The binder covers a surface of Picrophilus torridus nucleoside diphosphate kinase where a loop carrying basic and nonpolar side chains meets an aromatic patch, with acidic and polar residues nearby.

Target sequence: MERCLILVKPDGVERNLIGEVISRFERKGLAIKALKMMRVTREQAEDHYSVHRLKPFFDDLVSYLTSGPIVAMIVEGNNAIASSRMLAGATDGSKAAPGTIRGDFSLDIERNIVHASDSLESYEHEYKIFFNENEIMD

Starting antibody Fv: VH: EVQLVQSGAEVKKPGSSVKVSCKASGYGFTDGPFSWVRQAPGQGLEWMGEIIPIPLITYYAQKFQGRVTITADESTSTAYMELSSLRSEDTAVYYCAREFPLVGSGWYWGQGTLVTVSS VL: NFMLTQPHSVSESPGKTVTISCTRSSGSIASQEVQWYQQRPGSAPTTVIYRNSERPSGVPDRFSGSIDSSSNSASLTISGLKTEDEADYYCQSPTDDMTVIVFGGGTKLTVL

Co-folded model of the target and the binder:
Amino acid sequence: MERCLILVKPDGVERNLIGEVISRFERKGLAIKALKMMRVTREQAEDHYSVHRLKPFFDDLVSYLTSGPIVAMIVEGNNAIASSRMLAGATDGSKAAPGTIRGDFSLDIERNIVHASDSLESYEHEYKIFFNENEIMD
Amino acid sequence: EVQLVQSGAEVKKPGSSVKVSCKASGYGFTDGPFSWVRQAPGQGLEWMGEIIPIPLITYYAQKFQGRVTITADESTSTAYMELSSLRSEDTAVYYCAREFPLVGSGWYWGQGTLVTVSS
Amino acid sequence: NFMLTQPHSVSESPGKTVTISCTRSSGSIASQEVQWYQQRPGSAPTTVIYRNSERPSGVPDRFSGSIDSSSNSASLTISGLKTEDEADYYCQSPTDDMTVIVFGGGTKLTVL
């Protein structure tokens, strides 16, 4: 079964959308295999955004992800990455379809509530940043 | 496998615009930038600009600033390059290319799109 | 921004070694990574070196890349030249803030 990493980003936590986000994934039929609230260390955020390490906006991304608590979760199910991306909606919340998380709750590209892995390669890199293997339920 | 499939060749009149598409597959749409590079007949490679899907930022070469627009459509995994106010010296092969830093294989290139500007 | 200067052409016999230089006009060549591309006539470029000296899968180990800070240049070295290596070669590096990508002017390699 395919897996996807989901983060409720600091803006989503600040806006009290944790429950809303989790509910949408469960109602879709995706199984939650790991879930925790955490503060991201600078080292973890730099690893998460390492694809951008040399870009001028890198420090801004890292500062944002570390600016407050997040909720991390791993979801599992048929086509979990594609399904999670559809639930999240387009990256620019002002262009995201109604019924998606970003379309319903965001008008912004930067403050767009959630992160979802967009490929198997991204998932494999990302989940190890936020979870130890003993935190993931079989 | 990474694939970048570009739209077909075009013949344009001076003063018009062209929009070239680049459909991506293999890796996630947001896993790396899309760059646009052109090559006039008998000439070298010339970078035009790039779009970074997250956080959705574009950079343009100064030479093309004001004439080029690079966009992306996440829902179709497609990047676009539009060049306006075409002149005969814009006749070139236009390439899209992507880098995936997590994979570390350098740039993957599309097949190229010939744009011919003639009256 | 800076320029990347390459020789217009180089030639060498099969079995020999050729080195193609790529000199940065301002700022340090070492501040950003250098990529090298091979382009055969009528084809799209393909990567032969990335991150200064790494080879993509499928590129023979006779291709190598290096950086020389004292001459402010990068080099692509092709040993054991084969006729199939006849192509145009381009170096590429971004500006220090990675907002602009710069290509060298290209080098035509002739084998024979």

The prefixes H: and L: mark the binder's heavy and light chains, each numbered sequentially, and target residues have no prefix. All structures are computed, so every effect on binding is a prediction, not a measurement.

## Design 1: H:F29M and H:D31L

In the starting design, H:F29 grazes D118, while H:D31 hydrogen-bonds to S119 and S122 but lies near the like charge of D118. With methionine and leucine at these CDR-H1 positions, predicted affinity decreases. The model finds no reliable pose, so the cause is uncertain, although leucine cannot make the aspartate's side-chain hydrogen bonds.

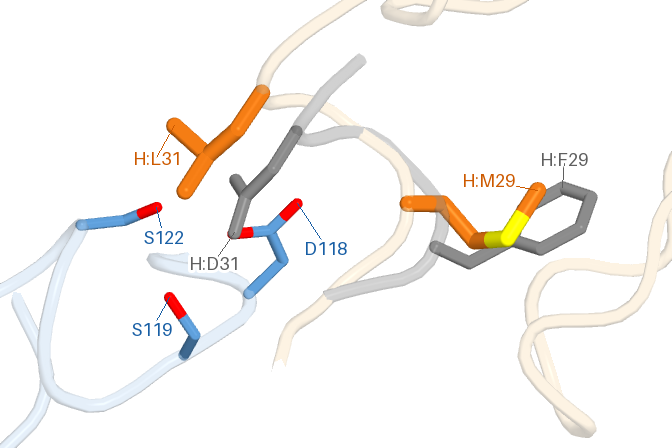
H:D31L and H:F29M near D118, S119 and S122, with old side chains gray, new ones orange and target residues blue. In every panel, a dashed line is a polar contact in that particular model; some don't hold up in repeat predictions, and the text doesn't count them.

## Design 2: H:Y27W and L:D97L

H:Y27 in CDR-H1 rests against E121, and L:D97 in CDR-L3 brushes L54 and P56. Substituting tryptophan and leucine leaves predicted affinity essentially unchanged. H:W27 only skims E121, and L:L97 lightly touches L54, K55 and P56, so neither seems to bury much nonpolar surface. The starting design remains the current lead.

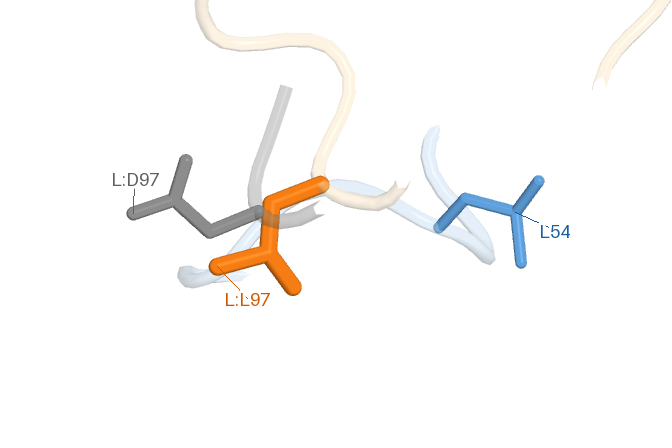
L:D97L beside L54.

## Design 3: H:Y27R and H:G28R

Two arginines replace H:Y27, which lies against E121, and H:G28, which just reaches D118 and S119. Predicted affinity decreases. No dependable pose emerges to explain this, but adding positive charge near acidic residues is evidently not enough here.

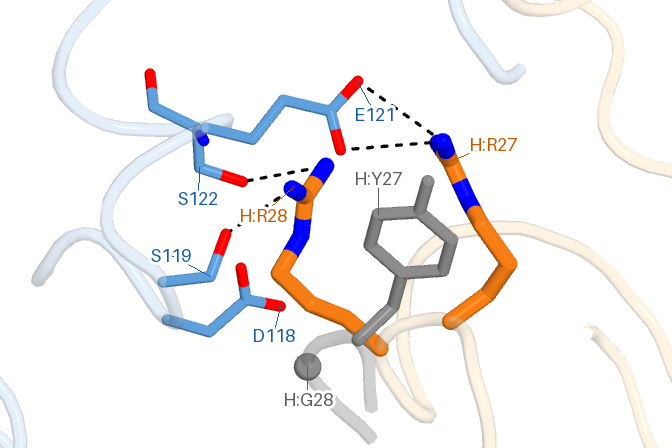
H:G28R and H:Y27R with D118, S119, E121 and S122.

## Design 4: H:P55L and L:P94Q

H:P55 in CDR-H2 contacts F57, whereas L:P94 in CDR-L3 has no consistent partner. When they become leucine and glutamine, predicted affinity increases greatly, and this design becomes the current lead.

H:L55 keeps the F57 contact, and L:Q94 hydrogen-bonds to the L54 backbone. Nearby, H:I54 exchanges its T91 contact and backbone bond to H52 for packing against Y49 and H52. The glutamine amide and a better nonpolar fit may both contribute, but their effects cannot be separated.

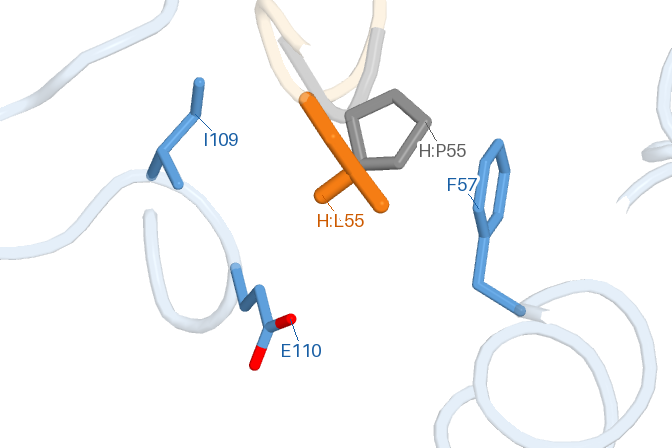
H:P55L among F57, I109 and E110.

## Design 5: H:E50R and H:I54L

In CDR-H2, H:E50 forms a salt bridge with K55, and H:I54 nestles against Y49, H52 and F57. Reversing the first residue's charge and moving the second's branch point decreases predicted affinity sharply. The pose is unreliable, though repulsion between H:R50 and K55 is a plausible cause.

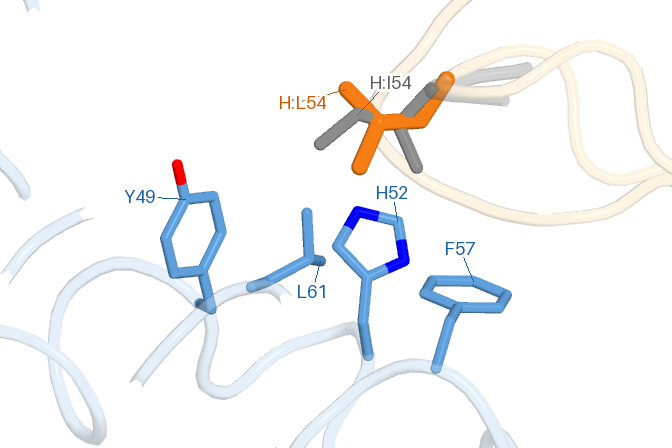
H:I54L with Y49, H52, F57 and L61.

## Design 6: H:E50H and L:R51W

Histidine replaces H:E50, the partner of K55, and tryptophan replaces L:R51 in CDR-L2, which touches R53 despite their like charges. The result is a large decrease in predicted affinity. Neither new residue holds a target contact. H:E99 in CDR-H3 now pairs with K55, but H:I52 loses K55 and H:I57 loses F57. These losses, with that of the original salt bridge, probably outweigh any relief of repulsion.

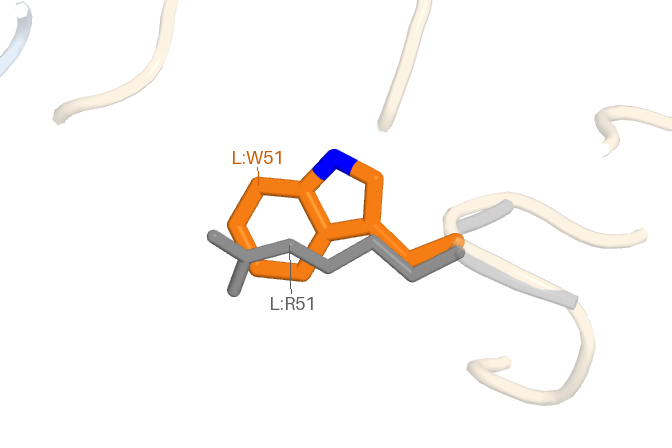
L:R51W, with the old binder overlaid on the new pose and no target residue close enough to draw.

## Design 7: H:P33A and L:M98G

Both substitutions shorten side chains: H:P33 in CDR-H1 contacts K55, and L:M98 in CDR-L3 lies across L54, K55 and P56. Predicted affinity increases, and both are carried forward in the current lead.

H:A33 has no stable contact, but the L:G98 backbone hydrogen-bonds to K55. L:T99 also settles against P56, and H:L102 against S122. Removing bulk may let the binder's main chain approach the basic loop more closely.

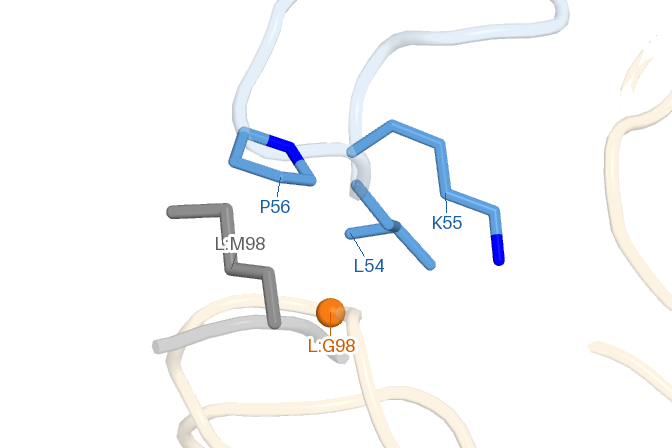
L:M98G alongside L54, K55 and P56.

## Design 8: H:T30K and H:E50Y

H:T30 in CDR-H1 hydrogen-bonds to D118 through both backbone and side chain, while H:E50 pairs with K55. With lysine and tyrosine in their places, predicted affinity decreases. H:K30 touches D118 and keeps the backbone bond, but approaches the positive R102. H:Y50 only grazes K55 and P56. The loss of two well-matched polar contacts is the likely cost.

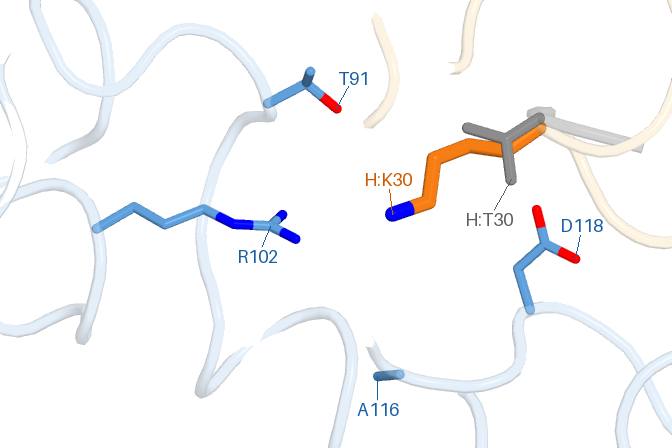
H:T30K with T91, R102, A116 and D118.

## Design 9: H:I54L and L:E33R

H:I54 contacts Y49, H52 and F57, and L:E33 in CDR-L1 forms a salt bridge with R53 while touching L54. Changing them to leucine and arginine decreases predicted affinity. H:L54 retains only Y49, and L:R33 only L54. Isoleucine's shape may suit the aromatic patch better, but the lost salt bridge could equally explain the result.

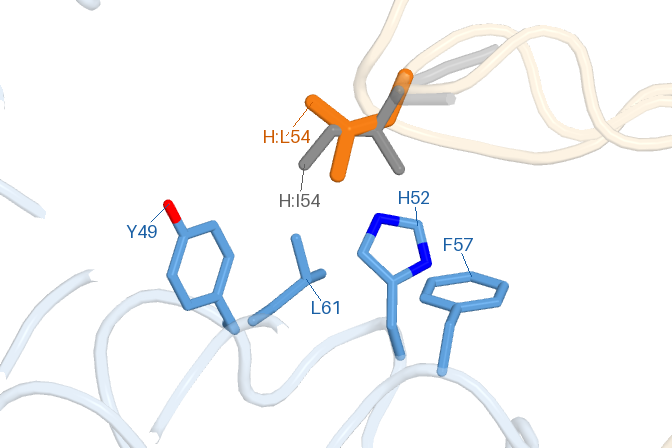
H:I54L beside Y49, H52, F57 and L61.

## Design 10: H:I52A and L:E33D

Alanine replaces H:I52 in CDR-H2, which leans on K55 and F57, and aspartate shortens the acid that meets R53 and L54. Predicted affinity increases, making this the current lead.

H:A52 still reaches F57, and L:D33 preserves both contacts. H:E99 gains a salt bridge to K55, this time alongside H:E50, possibly because alanine leaves more room. H:D31 loses both its S119 hydrogen bond and its unfavorable proximity to D118.

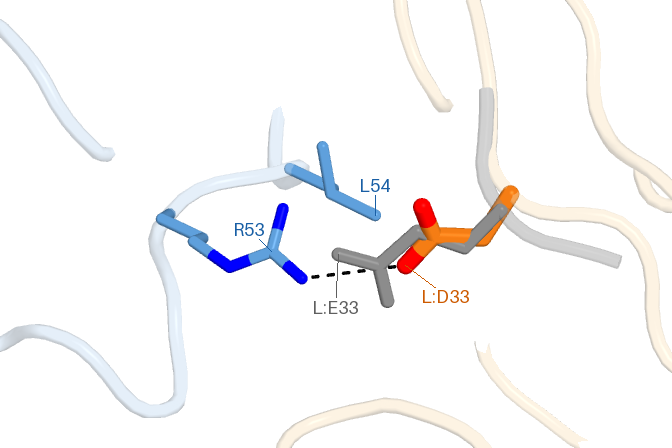
L:E33D next to R53 and L54.

## Design 11: H:D31T and H:A52G

H:D31 now only brushes V51, H52 and D118, while the H:A52 methyl group touches F57. Threonine and glycine here decrease predicted affinity greatly. H:T31 gains a backbone bond to D118, but H:G52, H:I54 and H:L55 all lose F57, and L:Q94 loses its bond to L54. Glycine may loosen CDR-H2, suggesting a limit to useful trimming.

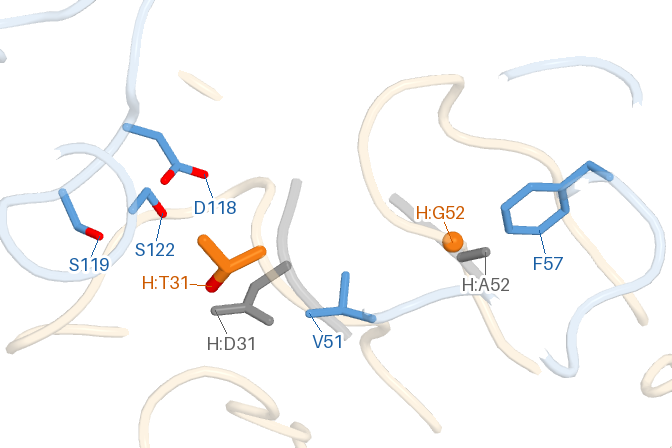
H:D31T and H:A52G with V51, F57, D118, S119 and S122.

## Design 12: H:T30Y and H:L56A

This design enlarges H:T30, which bonds twice to D118, and shrinks H:L56, which covers I109 from CDR-H2. Predicted affinity decreases steeply. H:Y30 keeps the backbone bond, contacts R85 and T91, and hydrogen-bonds to T91, while H:A56 scarcely reaches I109. The new contacts apparently cannot repay the lost nonpolar packing and side-chain bond to D118.

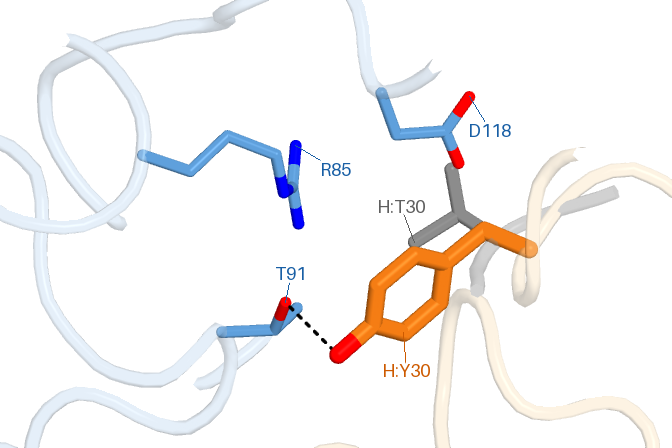
H:T30Y near R85, T91 and D118.

## Design 13: H:F29V and H:I57L

In the current lead, the H:F29 backbone hydrogen-bonds to D118, and H:I57 in CDR-H2 rests on F57. Both substitutions preserve nonpolar character. Predicted affinity shows a large decrease. H:L57 still contacts F57, but H:V29 merely skims D118 and S119, and framework residue H:E74 loses its salt bridge to R85. The phenylalanine ring may help hold CDR-H1 in position.

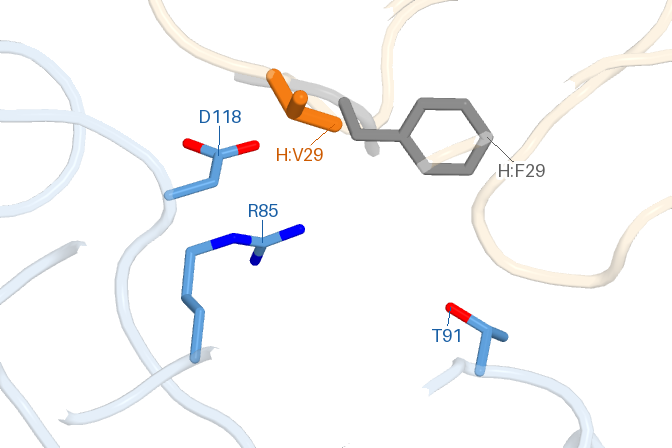
H:F29V with R85, T91 and D118.

## Design 14: H:F29R and H:I54E

Charged residues replace H:F29, with its backbone bond to D118, and H:I54, which meets Y49, H52 and F57. Predicted affinity decreases greatly. H:R29 bonds to S122 instead, and H:E54 contacts L61 in place of the three rings. A carboxylate probably suits this largely nonpolar patch poorly, and CDR-H1 may also shift.

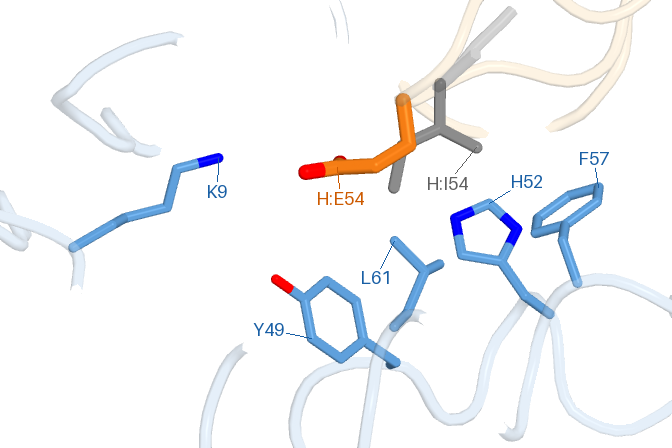
H:I54E among K9, Y49, H52, F57 and L61.

## Design 15: H:F29K and H:Y59K

Lysines replace H:F29, bonded through its backbone to D118, and H:Y59 in CDR-H2, which lies against P56. A large decrease in predicted affinity follows. H:K29 sits near the positive R85, H:K59 has no lasting contact, and the salt bridges from H:E74 and H:E99 disappear. Charge repulsion and the removal of two rings are both plausible causes.

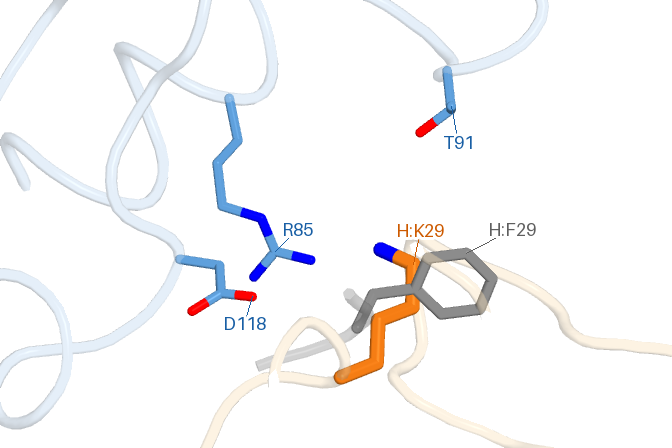
H:F29K beside R85, T91 and D118.

## What the target favors

Design 10 is the best overall, with a confidently modeled interface and much higher predicted affinity than the start. It carries H:P33A, H:I52A, H:P55L, L:E33D, L:P94Q and L:M98G.

Final sequence: VH: EVQLVQSGAEVKKPGSSVKVSCKASGYGFTDGAFSWVRQAPGQGLEWMGEIAPILLITYYAQKFQGRVTITADESTSTAYMELSSLRSEDTAVYYCAREFPLVGSGWYWGQGTLVTVSS VL: NFMLTQPHSVSESPGKTVTISCTRSSGSIASQDVQWYQQRPGSAPTTVIYRNSERPSGVPDRFSGSIDSSSNSASLTISGLKTEDEADYYCQSQTDDGTVIVFGGGTKLTVL

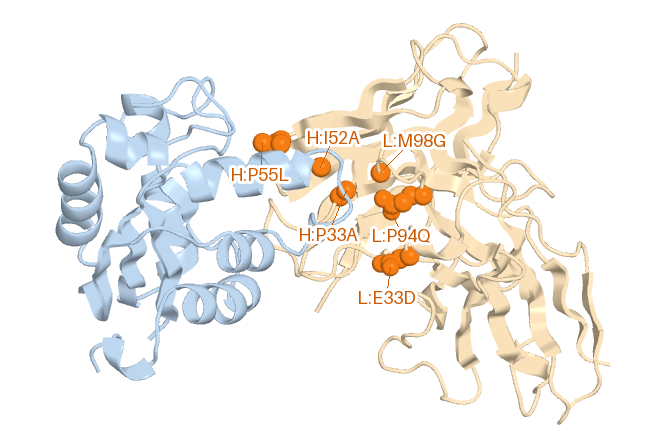
The final complex, with the target pale blue, the binder pale orange and side chains that differ from the start as orange spheres.

Because substitutions come in pairs, preferences at single positions are inferences. The predictions favor a nonpolar CDR-H2 face around F57: small H:A52, branched H:I54 and H:I57, and H:L55, which also reaches L61 and E110. H:L56 covers I109, and aromatic H:Y59 covers P56.

Basic target residues favor acidic partners, with H:E50 and H:E99 at K55, L:D33 at R53, and H:E74 at R85. Hydrogen bonds complete the interface, from L:Q94 to the L54 backbone and from H:T30 and the H:F29 backbone to D118. Small residues at H:33 and L:98 appear to suit the basic loop.

The predictions argue against removing or reversing those acids, adding positive charge to CDR-H1, replacing H:F29, placing a charge at H:54, or trimming H:52 and H:56 until their packing is lost.